# Editing a nanobody against the homoserine dehydrogenase ACT domain

The target is the ACT domain of homoserine dehydrogenase from Methylobacillus glycogenes.

Target sequence: YLRLRAVDKPGVLADVTRILGDRQISIDAMIQKEPQEGEDQADIIILTHVTVEKNMDDAIAAIEALPAISGKVTRLRM

Starting nanobody, numbered sequentially along the chain: QVQLQESGGGLVQAGGSLRLSCAASGSISDDDIAGWYRQAPGKQREFVAISWDGLEDYAGSVKGRFTISRDNAKNTVYLQMNSLEPEDTAVYYCNVIIDDRSYWGQGTQVTVSA

In silico complex, binder last:
């Protein structure tokens, strides 16, 4: 489980899924909430398949480096 | 602390339907994440359905047959399972994420006979 906040712009989800895919992390589910009125950022949750911890750590670091991602990615091991 | 209790599992013939319920001991709001997972014998637990803020997603193998829903007034999450197949046989687990904390039920057995 990953939770992140991103600027609500085209291509942001494509960048996130590419980073996960490059590290062989499969996505089970992904939901993006619409931003509330007056906000330009959206909450996104991603359920990932079972993966190697190092690959997930590398993916999180790359996602956090994206310009559109605000703050840190929350990870919850389920 | 939140406790989850699944019910509604059982034995059903292929093509049949079941509705699973998950009662929570505490309040669940639309901002909380609710989901269903399943584990068949000898396999890893797999994602089935998720609900968050009125939005839903499903595993490809159940899409169009299963529907997640919730009744926040009753603190209950549901899984409607239609057109059941023997491959749906598993223990089904309810999951809720509240304030980035994950809570699990103990599971309910669903068995689909040919």
């Amino acid at each position: 489980y990953l939770r992140l906040r991103a600027v609500d712009k085209p291509g942001v989800l494509a960048d996130v899924t590419r980073i996960l895919g490059d590290r062989q992390i499969s996505i089970d589910a992904m939901i993006q909430k619409e931003p509330q009125e007056g906000e330009d950022q959206a909450d996104i949750i991603i359920l990932t398949h079972v993966t190697v911890e190092k690959n997930m750590d590398d993916a999180i670091a790359a996602i956090e480096a994206l310009p559109a991602i605000s703050g840190k990615v929350t990870r919850l091991r389920m | 602390q939140v406790q989850l209790q699944e019910s509604g599992g059982g034995l059903v013939q292929a093509g049949g339907s079941l509705r699973l319920s998950c009662a929570a001991s505490g309040s669940i709001s639309d901002d909380d994440i609710a989901g269903w997972y399943r584990q068949a014998p000898g396999k890893q637990r797999e994602f089935v359905a998720i609900s968050w803020d009125g939005l839903e997603d499903y595993a490809g193998s159940v899409k169009g047959r299963f529907t997640i829903s919730r009744d926040n007034a009753k603190n209950t999450v549901y899984l409607q399972m239609n057109s059941l197949e023997p491959e749906d046989t598993a223990v089904y687990y309810c999951n809720v994420i509240i304030d980035d904390r994950s809570y699990w039920g103990q599971g309910t057995q669903v068995t689909v006979s040919a």

All structures and changes in binding described here are predictions, not measurements.

## Round 1: I50L

I50L, in CDR2, is predicted to be neutral. Leucine rests against the target's Ile31 and Leu47 just as isoleucine does, suggesting that this hydrophobic patch accepts either branching pattern. The starting design remains the incumbent.

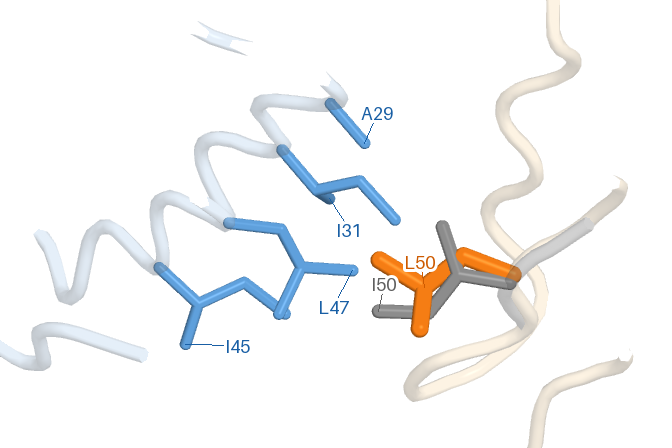
I50L, with the old side chain in gray, the new one in orange, and target Ala29, Ile31, Ile45 and Leu47 in blue. Throughout, dashed lines are the polar contacts of just the one model drawn; the text counts only contacts that most of the models share.

## Round 2: N95F

N95F, in CDR3, is expected to enhance affinity and joins the incumbent. Asparagine only grazes target Met78, whereas phenylalanine packs against it, plausibly because an aromatic ring suits methionine's nonpolar, sulfur-containing side chain. The binder's framework may contribute too: its Tyr37 leaves Met78 for target Leu47 and a hydrogen bond with target Asp28, while its Gln44 hydrogen-bonds to target His49.

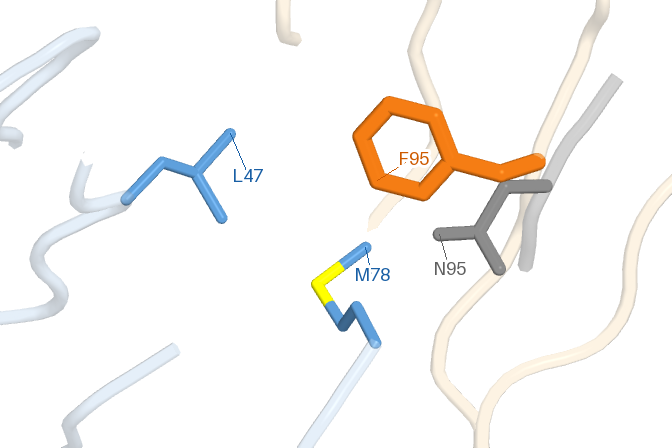
N95F with target Leu47 and Met78.

## Round 3: S102L

The CDR3 edit S102L is predicted to boost binding and is carried forward. Serine skims target Leu76, Arg77 and Met78; leucine settles against Met78. Binder Tyr37 returns to that methionine as binder Ile97 leaves it. The hydrogen bonds gained in round 2 disappear, so nonpolar cover around Met78 seems to matter more than they do.

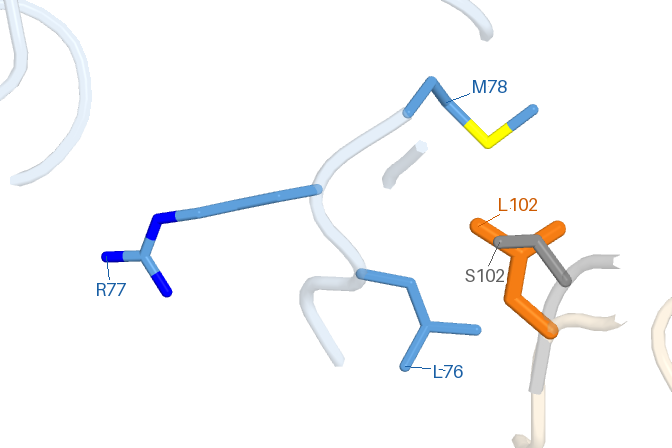
S102L with target Leu76, Arg77 and Met78.

## Round 4: D57N

D57N, in CDR2, scores level with the incumbent and is not kept. Asparagine preserves the contact with target Ala29 and the hydrogen bond to the backbone of target Met30, which evidently needs no charge. It also reaches target Ile31, and binder Leu55 meets target Lys33, without net benefit.

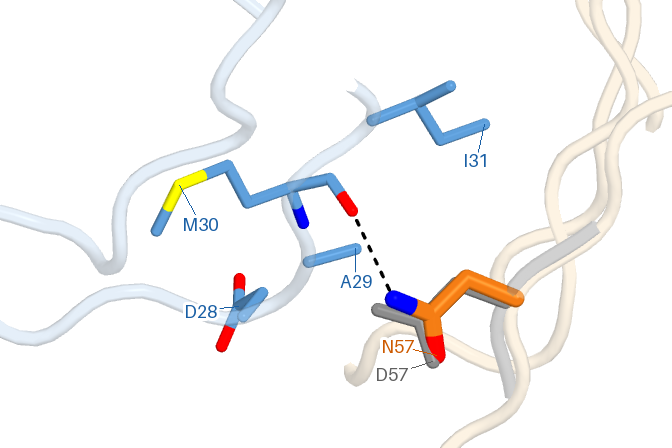
D57N with target Ala29, Met30 and Ile31.

## Round 5: I97A

I97A, in CDR3, is predicted to destabilize the complex severely. Isoleucine spans target Tyr1 and Leu76, but alanine reaches only Tyr1. Binder Asp57 also loses its hydrogen bond to target Met30, and binder Asp100 its salt bridge to target Arg3. The larger side chain may therefore help seat the whole interface.

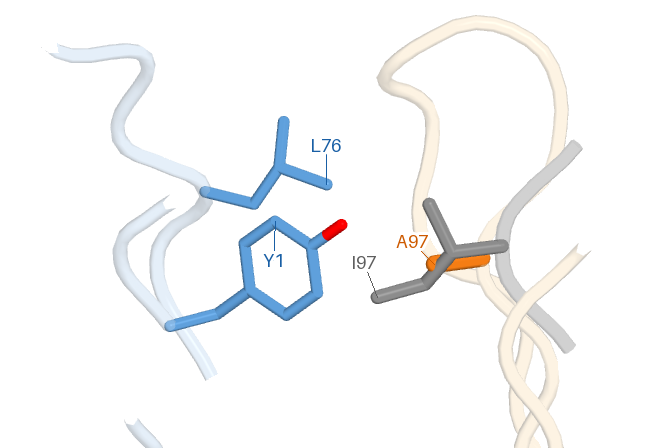
I97A with target Tyr1 and Leu76.

## Round 6: D100H

D100H, in CDR3, is expected to leave affinity about unchanged, so the incumbent stands. Histidine keeps the contact with target Thr74 but gives up the salt bridge to target Arg3. Binder Asp31 pairs with that arginine instead, which may offset the loss.

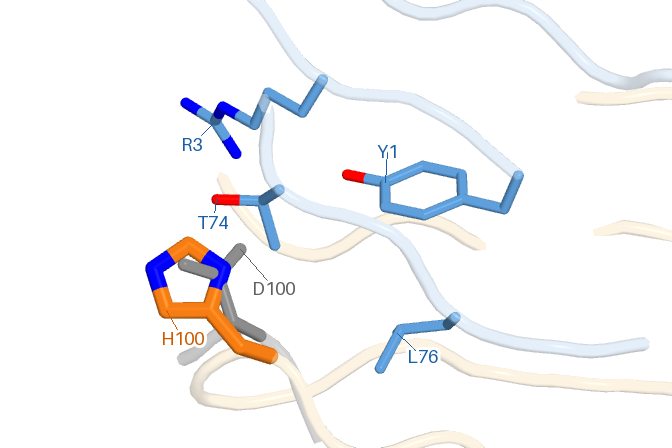
D100H with target Arg3 and Thr74.

## Round 7: I33K

With I33K, in CDR1, the design scores far below the incumbent. Isoleucine lies against target Tyr1 and Ile45, while the lysine variant cannot be placed reliably on the target. Its contacts are thus unknown, but burying a charge on this nonpolar surface is a likely cost.

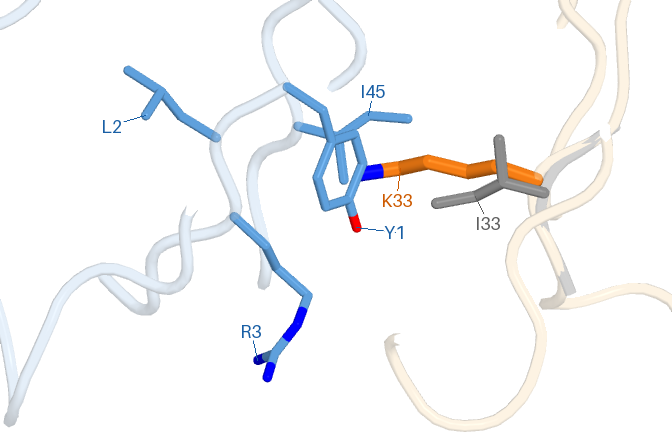
The I33K variant laid onto the incumbent's pose, with target Tyr1, Leu2, Arg3 and Ile45.

## Round 8: D57A

The predicted effect of D57A, in CDR2, is neutral, and aspartate stays. Alanine touches target Ile31 in place of target Ala29 and loses the hydrogen bond to the target's Met30 backbone. That bond appears dispensable, or at least replaceable by modest packing.

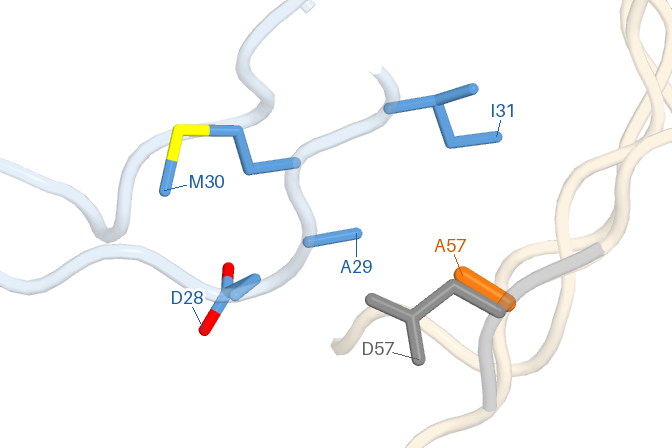
D57A with target Ala29, Met30 and Ile31.

## Round 9: W52A

W52A, in CDR2, is predicted to stabilize the complex and joins N95F and S102L in the incumbent. Tryptophan contacts target Ile31, Lys33, Asp43 and Ile45, whereas alanine only brushes Ile31 and Lys33. Binder Asp31 swaps its salt bridge with Lys33 for a backbone hydrogen bond. The lost packing does not explain a gain; perhaps the bulky ring hinders the fit of nearby loops.

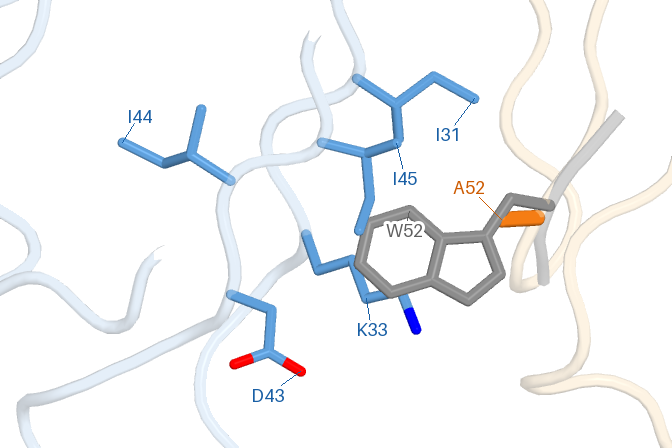
W52A with target Ile31, Lys33, Asp43 and Ile45.

## Round 10: A52P

A52P, at the same position, is expected to reduce affinity sharply. Proline restores packing with target Ile31, Lys33 and Ile45, and binder Asp57 reaches Ile31. However, binder Ile50 leaves Ile31, binder Asp53 stops packing against Lys33, and binder Asp31 loses its backbone hydrogen bond. Proline's constrained backbone may distort CDR2.

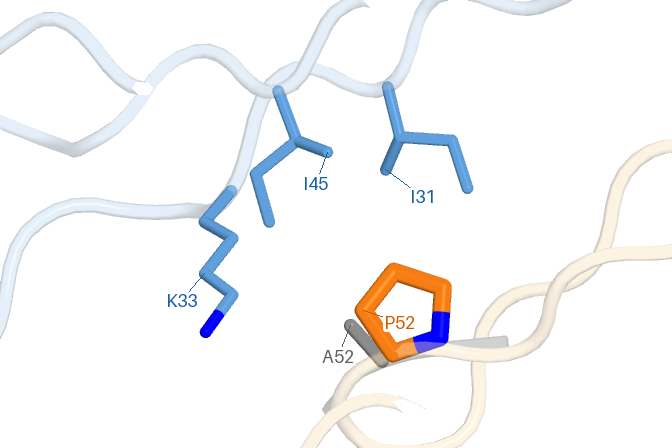
A52P with target Ile31, Lys33 and Ile45.

## Round 11: D53R

D53R, in CDR2, is predicted to diminish binding. Aspartate lies against target Lys33 and forms a salt bridge with it, while arginine puts a like charge beside it. Repulsion probably outweighs both arginine's hydrogen bond to the backbone of target Glu34 and binder Asp31's renewed salt bridge with Lys33.

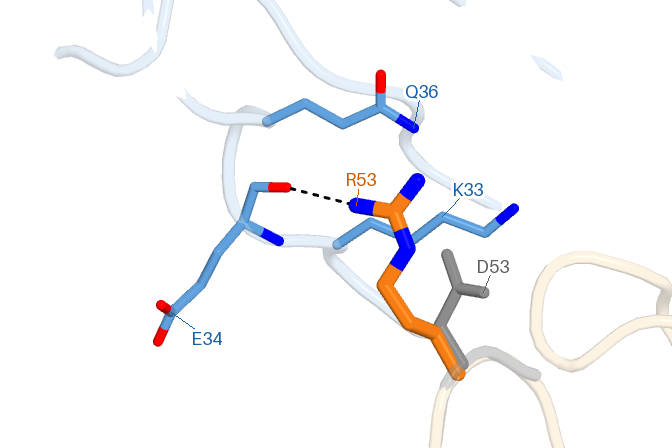
D53R with target Lys33, Glu34 and Gln36.

## Round 12: D53I

D53I scores below the incumbent. Isoleucine still touches target Lys33 but offers nothing to its charged tip. Since no repulsion is introduced, the result suggests that packing alone cannot replace a polar interaction here.

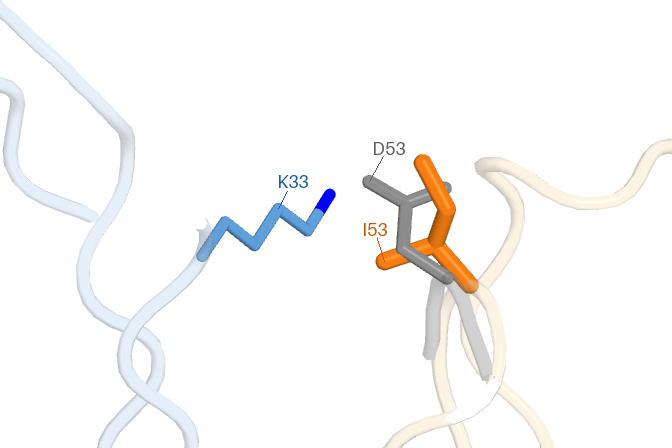
D53I with target Lys33.

## Round 13: D53Q

D53Q is predicted to be neutral and is not adopted. Glutamine loses the salt bridge, but stays against target Lys33 and hydrogen-bonds to the backbone of target Glu34. Taken together, the variants at 53 suggest a preference for a polar partner without positive charge.

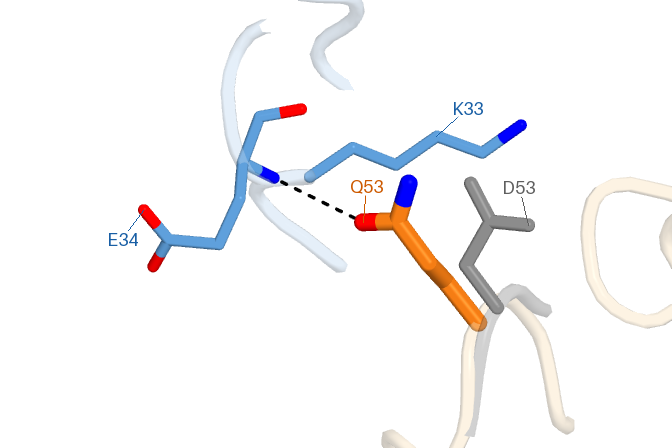
D53Q with target Lys33 and Glu34.

## Round 14: D100R

The CDR3 edit D100R is predicted to be deleterious. Like histidine, arginine retains target Thr74 and cedes the salt bridge with target Arg3 to binder Asp31. Here Asp31 also trades its backbone hydrogen bond to target Lys33 for a salt bridge. Because the mostly uncharged histidine is tolerated, a full positive charge near Arg3 is a likelier problem than the lost pairing.

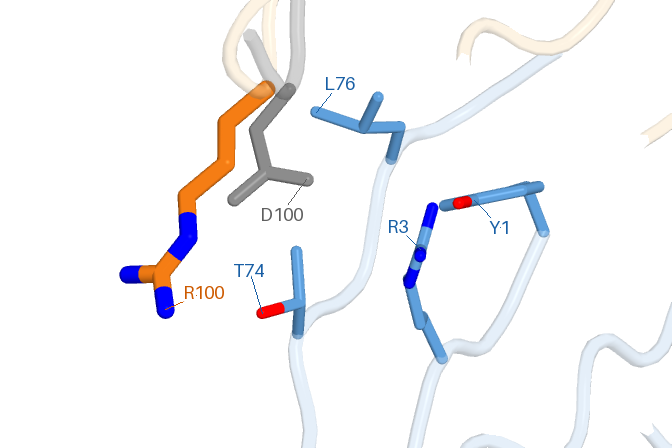
D100R with target Arg3 and Thr74.

## Round 15: I97L

I97L, in CDR3, is expected to reduce affinity. Leucine reaches target Tyr1 and Leu76 as isoleucine does, but binder Asp100 loses contact with target Thr74. Alongside I97A, this suggests that both size and shape count, with isoleucine's branch near the backbone perhaps positioning the loop.

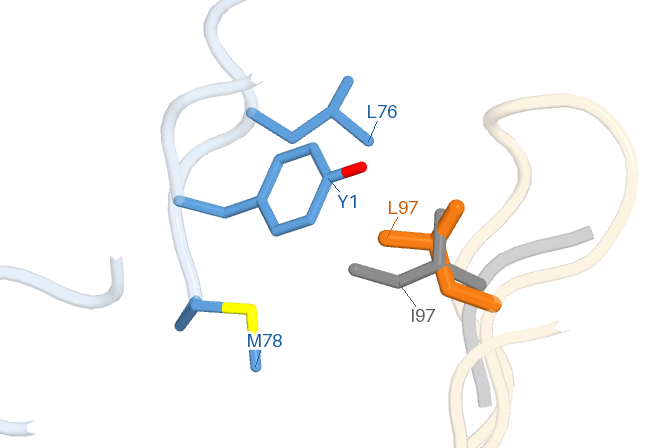
I97L with target Tyr1, Leu76 and Met78.

## Round 16: D31N

With D31N, in CDR1, predicted binding hardly changes, and the incumbent is retained. Both residues hydrogen-bond to target Lys33 through their backbone, which may be why the side chain's charge is expendable.

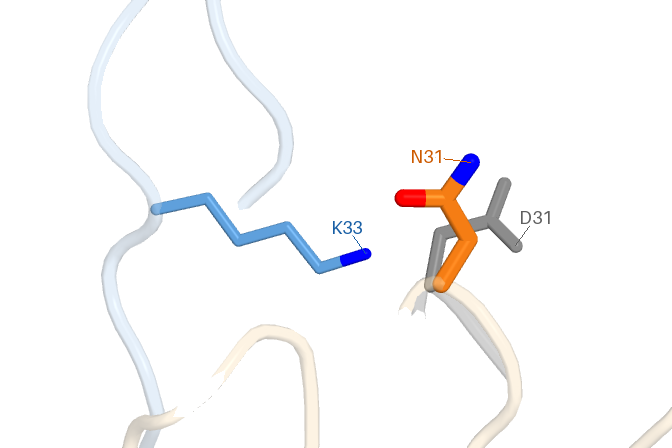
D31N with target Lys33.

## Round 17: F95I

F95I, in CDR3, is predicted to destabilize the complex. Isoleucine makes only glancing contact with target Met78, as the original asparagine does, and binder Ile33 comes away from target Tyr1. Hydrophobicity alone seems insufficient without the reach or flat face of the ring.

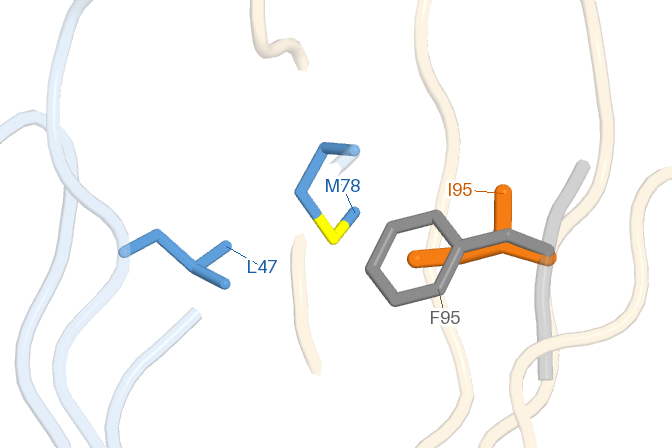
F95I with target Leu47 and Met78.

## Round 18: L55V

L55V, in CDR2, is predicted to diminish binding. Both side chains lie against target Ile31, so the contacts do not explain the difference. The shorter valine may cover that residue less well.

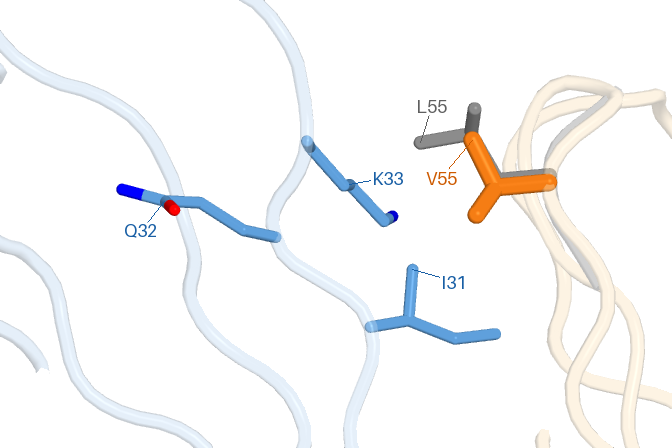
L55V with target Ile31, Gln32 and Lys33.

## Round 19: S51D

S51D, in CDR2, scores about even with the incumbent and is left out. Neither residue does more than graze target Ile31. Target Lys33 loses its hydrogen bond with the backbone of binder Asp31 and its packing with binder Asp53, suggesting that neither is essential.

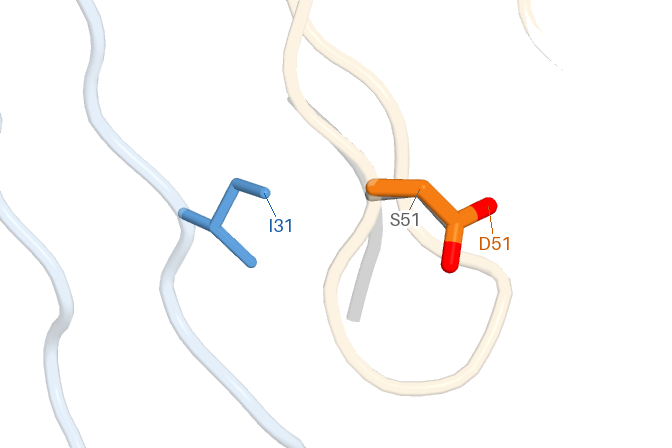
S51D with target Ile31.

## N95F, S102L and W52A together

The best design is the incumbent from round 9, carrying N95F, S102L and W52A. It scores far above the starting nanobody, and its interface is predicted with confidence.

Final sequence: QVQLQESGGGLVQAGGSLRLSCAASGSISDDDIAGWYRQAPGKQREFVAISADGLEDYAGSVKGRFTISRDNAKNTVYLQMNSLEPEDTAVYYCFVIIDDRLYWGQGTQVTVSA

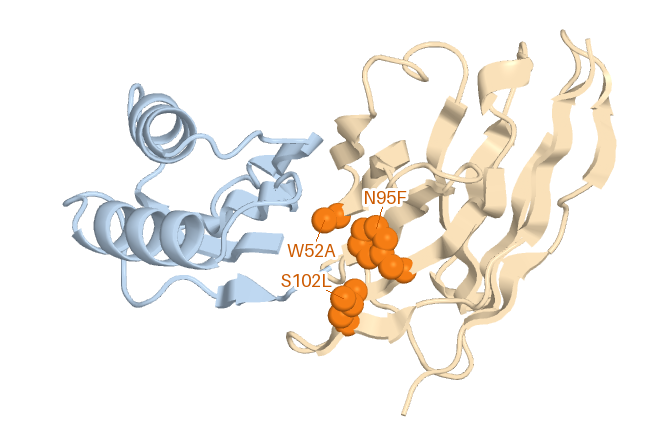
The final complex, with the target in pale blue, the binder in pale orange, and the side chains from W52A, N95F and S102L as orange spheres.

The predictions favor a binder that covers the target's hydrophobic strand residues and surrounds its Met78. An aromatic ring at binder position 95 and leucine at 102 serve that methionine, alongside framework Tyr37 and Trp104. Binder Ile33 and Ile97 are best preserved over target Tyr1, Ile45 and Leu76. Against target Ile31, binder position 55 prefers leucine to valine, while 50 accepts isoleucine or leucine. Framework Arg45 and Phe47 also make contact, but like Tyr37 and Trp104 they are untested.

Polar positions on the binder allow more choice. Position 53 takes aspartate or glutamine beside target Lys33, and 100 takes aspartate or histidine near target Arg3. Positions 31, 51 and 57 tolerate the edits tried, and 52 does best with a small alanine despite touching less of the target. The predictions argue against positive charge at 33, 53 or 100, a purely nonpolar side chain at 53, proline at 52, and shrinking or reshaping the side chains at 95 and 97.